The starting design was a 125-residue nanobody set against the β-sheet and adjoining loops of its target, a cold shock domain-containing protein. All structures and binding changes described here came from computed models of the interface, not from measurements.

Target: MPQGKIKKLTDKGFGFIETETGDLFFHLSAIRDGSFEQLYEGQTVEFESGQGPKGPRAEWVKAVD

Starting nanobody: EVQLVESGGGLVQAGGSLRLFCAASGFDMDKYDIAWLRQAPGKRREWVAYIMFDGTTFYADSVRDRFTISRDNAKNTVSLQMNSLKPEDTAIYFCAADREPGDYSIGPDWGPFHWGQGTQVTVSS

A model of the two together, with the target as the first chain:
């Protein structure tokens, strides 16, 4: 599964993952096995890329650590 | 009256560059996140670049290292420098402002509260 690092978490319930190919938006509803409040910037996550209504987004995000 | 107006589009040869501008009136852009999105013929619109009110920038895979988003708060504008353009970059480009922090805005995934009419970029091979 692809891995990336959380680049930004916002107080609006979304963030961005830094991946090898670009930045990937995710919404808090895509988080598996945890909550948005448990994530931190720099954290390694697994994710699946997908498409949202406004372009690329993570289908799901899961903390590795 | 709140308005966003895009400009700077045109016809350019592959490998060339363009700089798009998004000018705001009726509100201060420096309090909002701004996105550039594009819509190619027959395709869904997609975000390509995003700049937060604090200046942090994000780029979609398709444009990373070729496009640079920046803001000029003194001129109340956001720009998109597009280098190494490809025919696949042909699209109408829109800027969009997200709501103030603490509103129901959800970043580039769902609708901003204001759109411009767009500016056409055509990249010939």

Residues are numbered sequentially along each chain, not by an antibody scheme. The nanobody's Trp47 (framework), Tyr50 and Phe58 (CDR2) and Pro108 (CDR3) covered an aromatic patch formed by target Phe14, Phe16 and Phe25. Around it, binder Asp33, Asp54 and Asp109 made salt bridges with target Lys12, Lys8 and Arg57, respectively. This design served as the first running best.

## Mutant 1: Phe58→Asn

Phe58→Asn, in CDR2, was predicted to impair binding severely. The phenylalanine had rested against target Lys7, Lys8, Phe16 and Asp23, whereas the mutant could not be placed reliably on the target. A small, polar amide probably could not replace the ring's broad nonpolar surface.

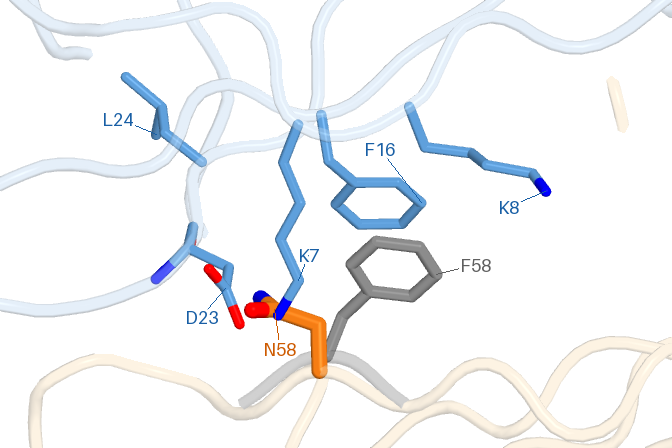
Phe58→Asn overlaid on the earlier pose, with the old side chain gray, the new one orange, and target Lys7, Lys8, Phe16 and Asp23 blue. Each close-up shows one of several predicted models, with close polar atoms joined by dashes; the description keeps to bonds found in a majority of the models.

## Mutant 2: Phe58→Lys and Asp109→Glu

Together, Phe58→Lys and Asp109→Glu were predicted to be highly damaging, and no dependable complex emerged. Lysine put a positive charge where the ring had met target Lys7 and Lys8. In CDR3, glutamate lengthened a side chain that had touched target Phe25 and Pro53 while pairing with Arg57. Either mutation could have contributed.

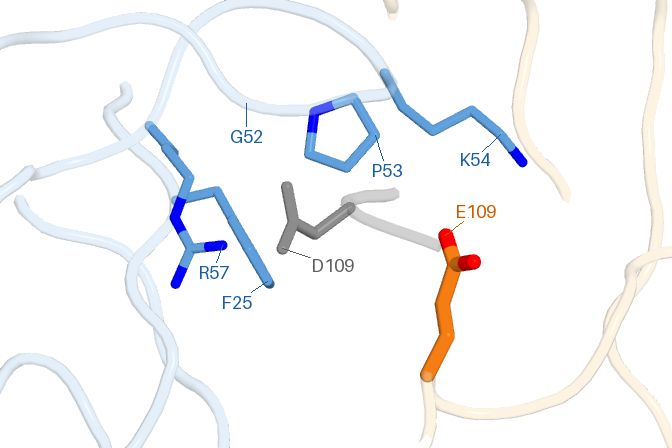
Asp109→Glu overlaid on the earlier pose, near target Phe25, Pro53 and Arg57.

## Mutant 3: Tyr50→Asn and Arg99→Ile

Combining Tyr50→Asn with Arg99→Ile was predicted to impair binding. Tyr50 had packed against target Phe14 and Phe16, and the backbone of Arg99, in CDR3, had hydrogen-bonded to target Lys12. The mutant's position was uncertain. Lost aromatic packing was a plausible cause, although the two mutations were not separated.

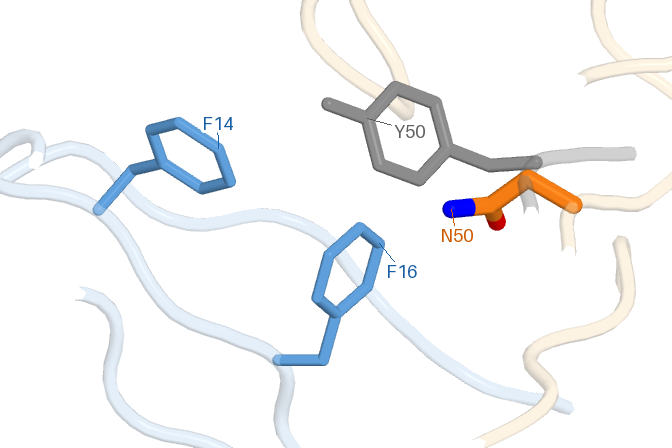
Tyr50→Asn beside target Phe14 and Phe16.

## Mutant 4: Pro108→Met

The CDR3 mutation Pro108→Met was predicted to be damaging. Proline had lain against target Phe16 and Phe25, and with methionine the model found no convincing arrangement. Hydrophobicity alone was apparently insufficient, perhaps because the longer side chain fitted this part of the loop poorly.

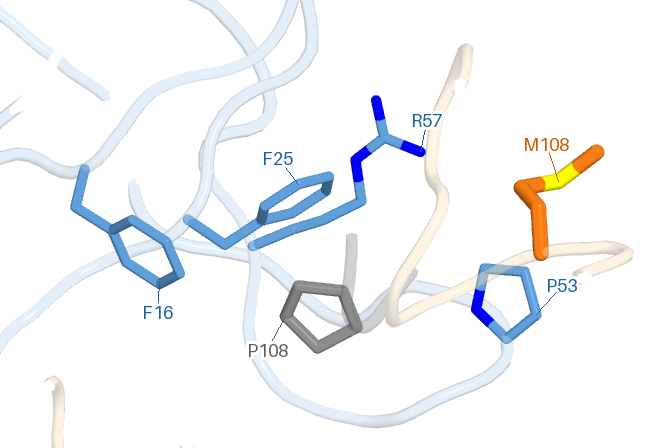
Pro108→Met overlaid on the earlier pose, near target Phe16, Phe25, Pro53 and Arg57.

## Mutant 5: Phe58→Ser and Asp109→Tyr

The pairing of Phe58→Ser with Asp109→Tyr was predicted to impair binding greatly. Serine offered little to fill the space beside target Phe16, and tyrosine lacked the charge needed for the salt bridge to target Arg57. Both losses may have mattered, but the modelled complex was too uncertain to show new contacts.

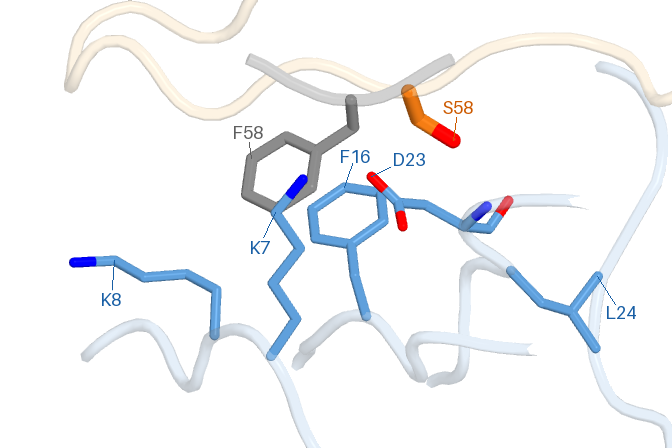
Phe58→Ser among target Lys7, Lys8, Phe16 and Asp23.

## Mutant 6: Tyr59→Lys

In CDR2, Tyr59→Lys was predicted to impair binding. Tyr59 had hydrogen-bonded to target Asp23 through its backbone, which lysine could in principle also do. The mutant nevertheless had no well-defined placement, a result that the old contacts did not explain.

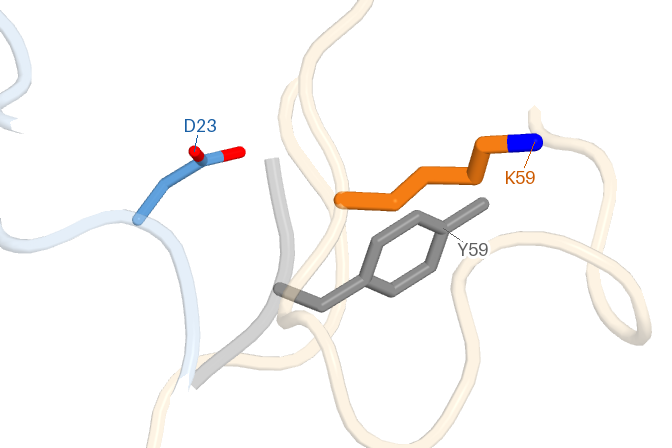
Tyr59→Lys beside target Asp23.

## Mutant 7: Asp33→Glu

Asp33→Glu, in CDR1, was predicted to be damaging. Aspartate had formed a salt bridge with target Lys12, and the mutant gave no trustworthy structure of the complex. Because glutamate kept the charge and added only a methylene group, the site appeared sensitive to the reach of the side chain.

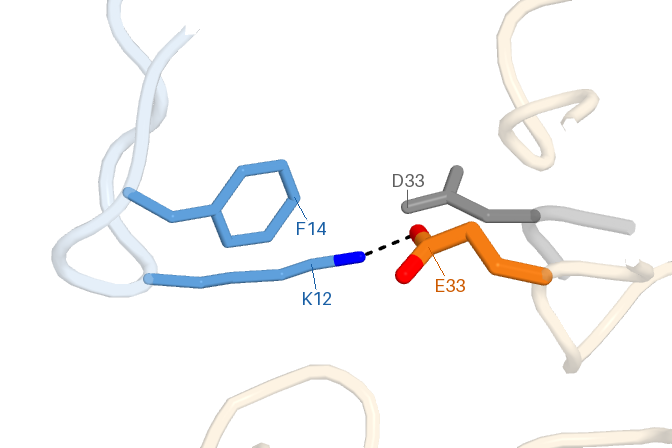
Asp33→Glu near target Lys12 and Phe14.

## Mutant 8: Tyr50→Gln and Pro112→Leu

The mutant carrying Tyr50→Gln and Pro112→Leu was predicted to impair binding, and its orientation on the target was unresolved. Pro112, in CDR3, had only grazed target Lys54, although its rigid ring may have shaped the loop. As in mutant 3, an amide replaced the aromatic group facing target Phe14 and Phe16, which suggested a role for Tyr50 without isolating it.

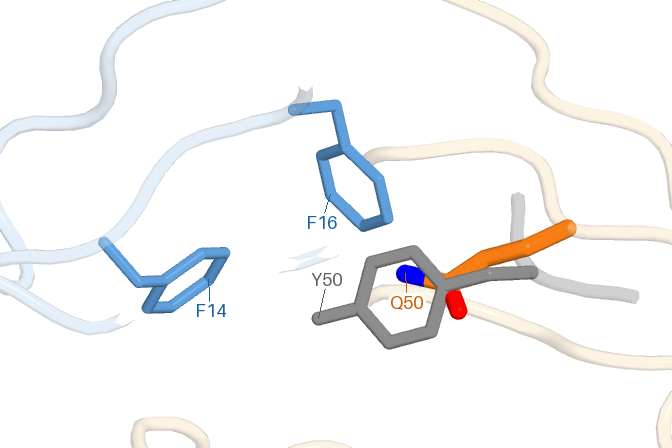
Tyr50→Gln beside target Phe14 and Phe16.

## Mutant 9: Phe58→Arg and Gly111→Asp

Phe58→Arg with Gly111→Asp was predicted to be severely damaging, leaving no reliable binding geometry. Arginine may have been repelled by target Lys7 and Lys8, against which the phenylalanine had packed. Gly111 had made only glancing contact with target Lys54, but adding a side chain there could also have strained CDR3.

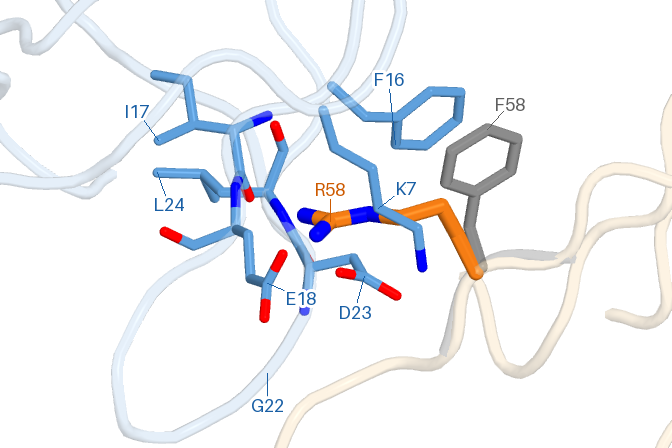
Phe58→Arg overlaid on the earlier pose, near target Lys7, Phe16, Glu18 and Asp23.

## Mutant 10: Tyr59→His

Tyr59→His was predicted to be tolerated, with binding about unchanged. Histidine preserved the backbone hydrogen bonds to target Asp23, although the bond from binder Arg99 to target Lys12 disappeared. The contrast with lysine suggested that a flat ring might help hold this stretch of backbone in place. With no clear gain, the starting design remained the running best.

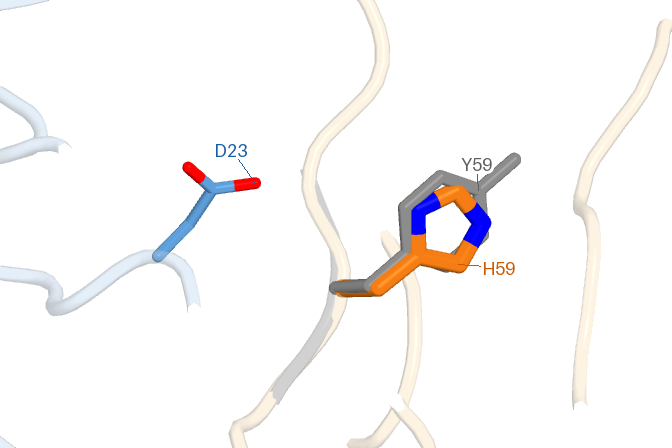
Tyr59→His beside target Asp23.

## Mutant 11: Asp33→Val

The mutation Asp33→Val was predicted to impair binding. Nonpolar valine could not keep the salt bridge to target Lys12, and the nanobody was no longer placed with confidence. Taken with the glutamate result, this implied that position 33 needed both a negative charge and a short side chain.

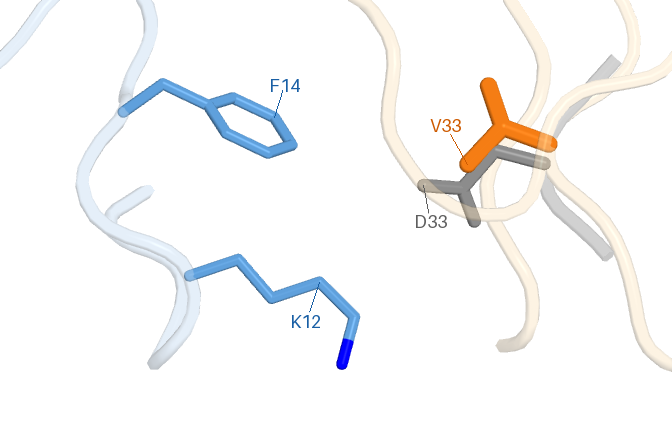
Asp33→Val near target Lys12 and Phe14.

## Mutant 12: Tyr104→Ala and Pro108→Asp

Tyr104→Ala and Pro108→Asp, both in CDR3, were predicted to improve binding greatly. Tyr104 had made no consistent contact, whereas alanine packed against target Lys12. Residue 108 left target Phe16 and Phe25 and hydrogen-bonded through its backbone to target Arg57, whose positive charge would suit a neighboring aspartate.

Elsewhere, binder Trp47 gained packing with target Phe25, and binder Trp110 with target Phe14, while binder Arg64 lost its hydrogen bond to the backbone of target Thr19. The loop seemed to have resettled so that the tryptophans covered more of the aromatic patch. Neither mutation could be credited alone, and both were carried forward in the new running best.

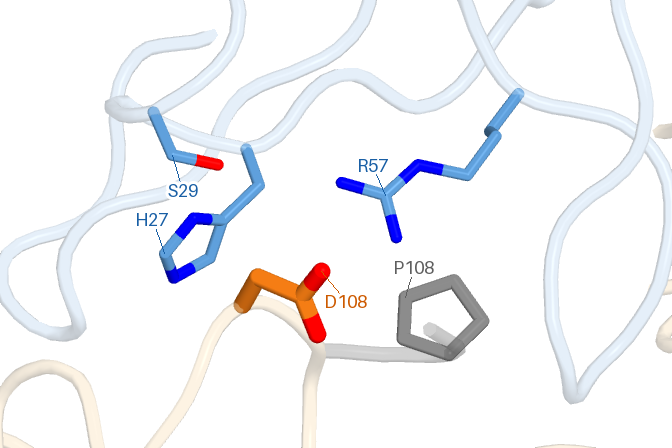
Pro108→Asp, with the old binder overlaid on the new pose, near target His27, Ser29 and Arg57.

## Mutant 13: Ser105→Tyr

Against the new running best, Ser105→Tyr was predicted to be very damaging. This CDR3 serine had just brushed target Lys12 and His27, and the mutant yielded no credible complex. Light contact need not mean spare room, and the bulky ring probably crowded the loop or the target.

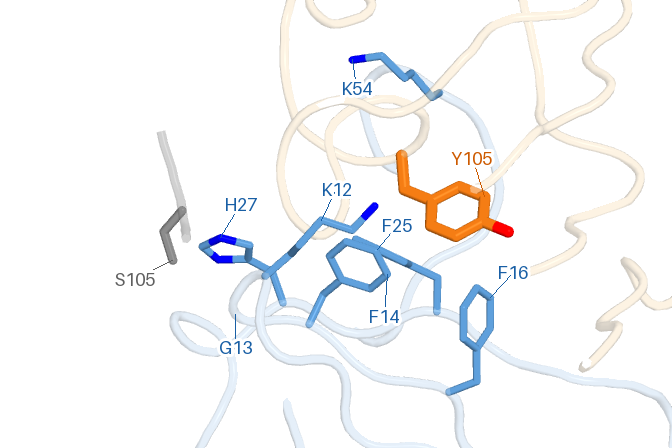
Ser105→Tyr overlaid on the earlier pose, near target Lys12, Phe14, Phe25 and His27.

## Mutant 14: Asp98→Leu

Asp98→Leu, near the start of CDR3, was predicted to be highly advantageous. In the running best, Asp98 had formed a salt bridge with target Lys12. Leucine instead packed against both Lys12 and Phe14. A nonpolar group plausibly suited the aromatic ring and the lysine's hydrocarbon stem better, especially as binder Asp33 still paired with the lysine's charge.

The rest of the loop also adjusted. Binder Pro101 now touched target Lys12, and binder Asp108 packed against target Arg57 while its backbone hydrogen bond moved from that residue to His27. Backbone bonds from binder Arg99 and Gly102 to target Lys12 and Asp11, respectively, were lost. Leu98 joined Ala104 and Asp108 in the running best.

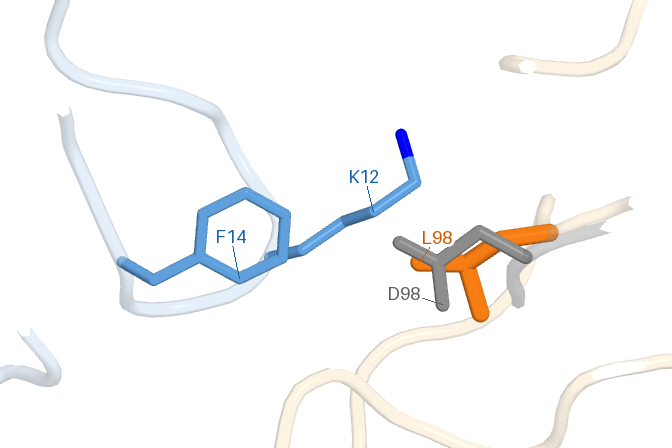
Asp98→Leu beside target Lys12 and Phe14.

## Mutant 15: Asp33→Trp

Asp33→Trp was predicted to impair binding sharply, and the model could not settle on a complex. The mutation removed the salt bridge to target Lys12 and introduced a large indole ring. This agreed with the preference for a short acid inferred from glutamate and valine.

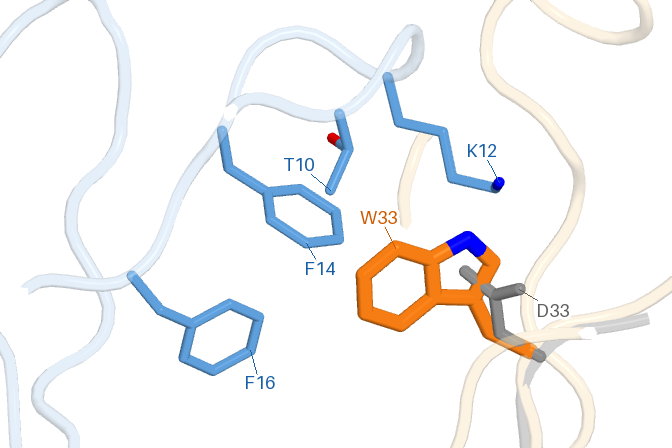
Asp33→Trp overlaid on the earlier pose, near target Thr10, Lys12, Phe14 and Phe16.

## Mutant 16: Gly107→Ser

In CDR3, Gly107→Ser was predicted to be strongly damaging. Glycine had only skimmed target His27 and Ser29, and serine gained a backbone hydrogen bond to His27. However, binder Asp108 lost its own bond to that histidine and its packing against target Arg57, and binder Trp110 lost contact with target Phe14. New packing between binder Asp109 and target Pro53 apparently did not compensate. Glycine probably allowed a loop shape that positioned its neighbors well.

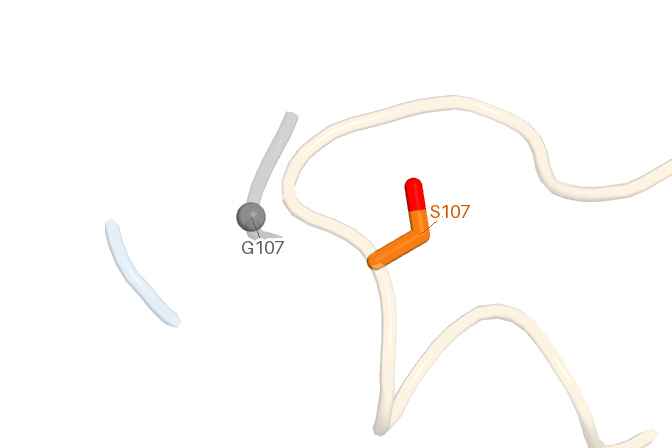
Gly107→Ser, with the old binder overlaid on the new pose.

## Mutant 17: Phe58→Trp

Phe58→Trp was predicted to impair binding severely, and the mutant's fit to the target remained undefined. Tryptophan retained aromatic character but was probably too large for the site formed by target Lys7, Lys8, Phe16 and Asp23. Alongside the other mutants at this position, it pointed to a requirement for shape as well as nonpolar surface.

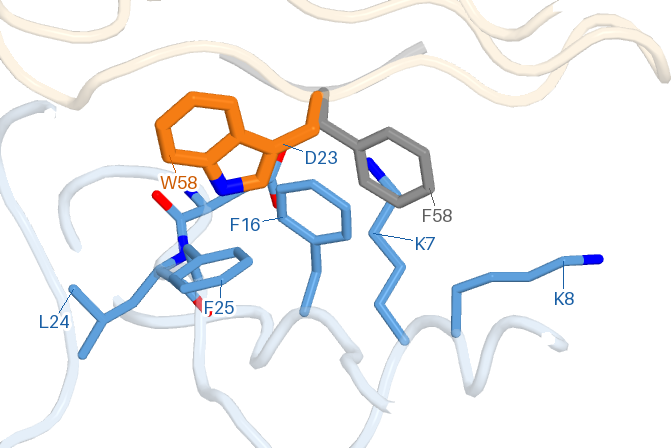
Phe58→Trp overlaid on the earlier pose, among target Lys7, Lys8, Phe16 and Asp23.

## The final design and the target's preferences

The best design overall was mutant 14, which carried Asp98→Leu, Tyr104→Ala and Pro108→Asp. It had a confidently modelled interface and was predicted to bind far better than the starting design.

Final nanobody: EVQLVESGGGLVQAGGSLRLFCAASGFDMDKYDIAWLRQAPGKRREWVAYIMFDGTTFYADSVRDRFTISRDNAKNTVSLQMNSLKPEDTAIYFCAALREPGDASIGDDWGPFHWGQGTQVTVSS

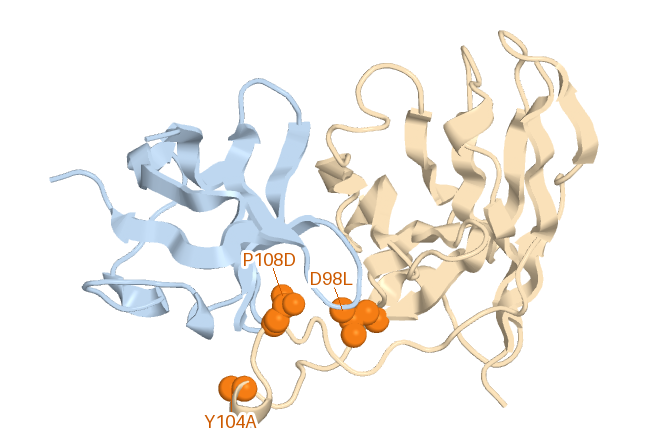
The final complex, with the target pale blue, the binder pale orange, and the side chains of Leu98, Ala104 and Asp108 as orange spheres.

The predictions favored a binder that covered target Phe14, Phe16 and Phe25 with closely fitting hydrophobic side chains, supplied here by Trp47, Tyr50, Phe58, Leu98 and Trp110. Single mutations supported phenylalanine at 58 and leucine at 98. The case for Tyr50 rested on double mutants, and that for the tryptophans on contacts alone.

Around this patch, the favored design met the target's basic residues with short acids, pairing Asp33 with Lys12, Asp54 with Lys8 and, in the final complex, Asp108 with Arg57. Binder position 59 held target Asp23 through its backbone and accepted tyrosine or histidine. In CDR3, the predictions favored small residues in Ser105 and Gly107, and in Ala104 when accompanied by Asp108. They argued against replacing Phe58, lengthening or neutralizing Asp33, placing lysine at 59 or methionine at 108, and adding bulk at 105 or 107, where the loop passed close to target His27.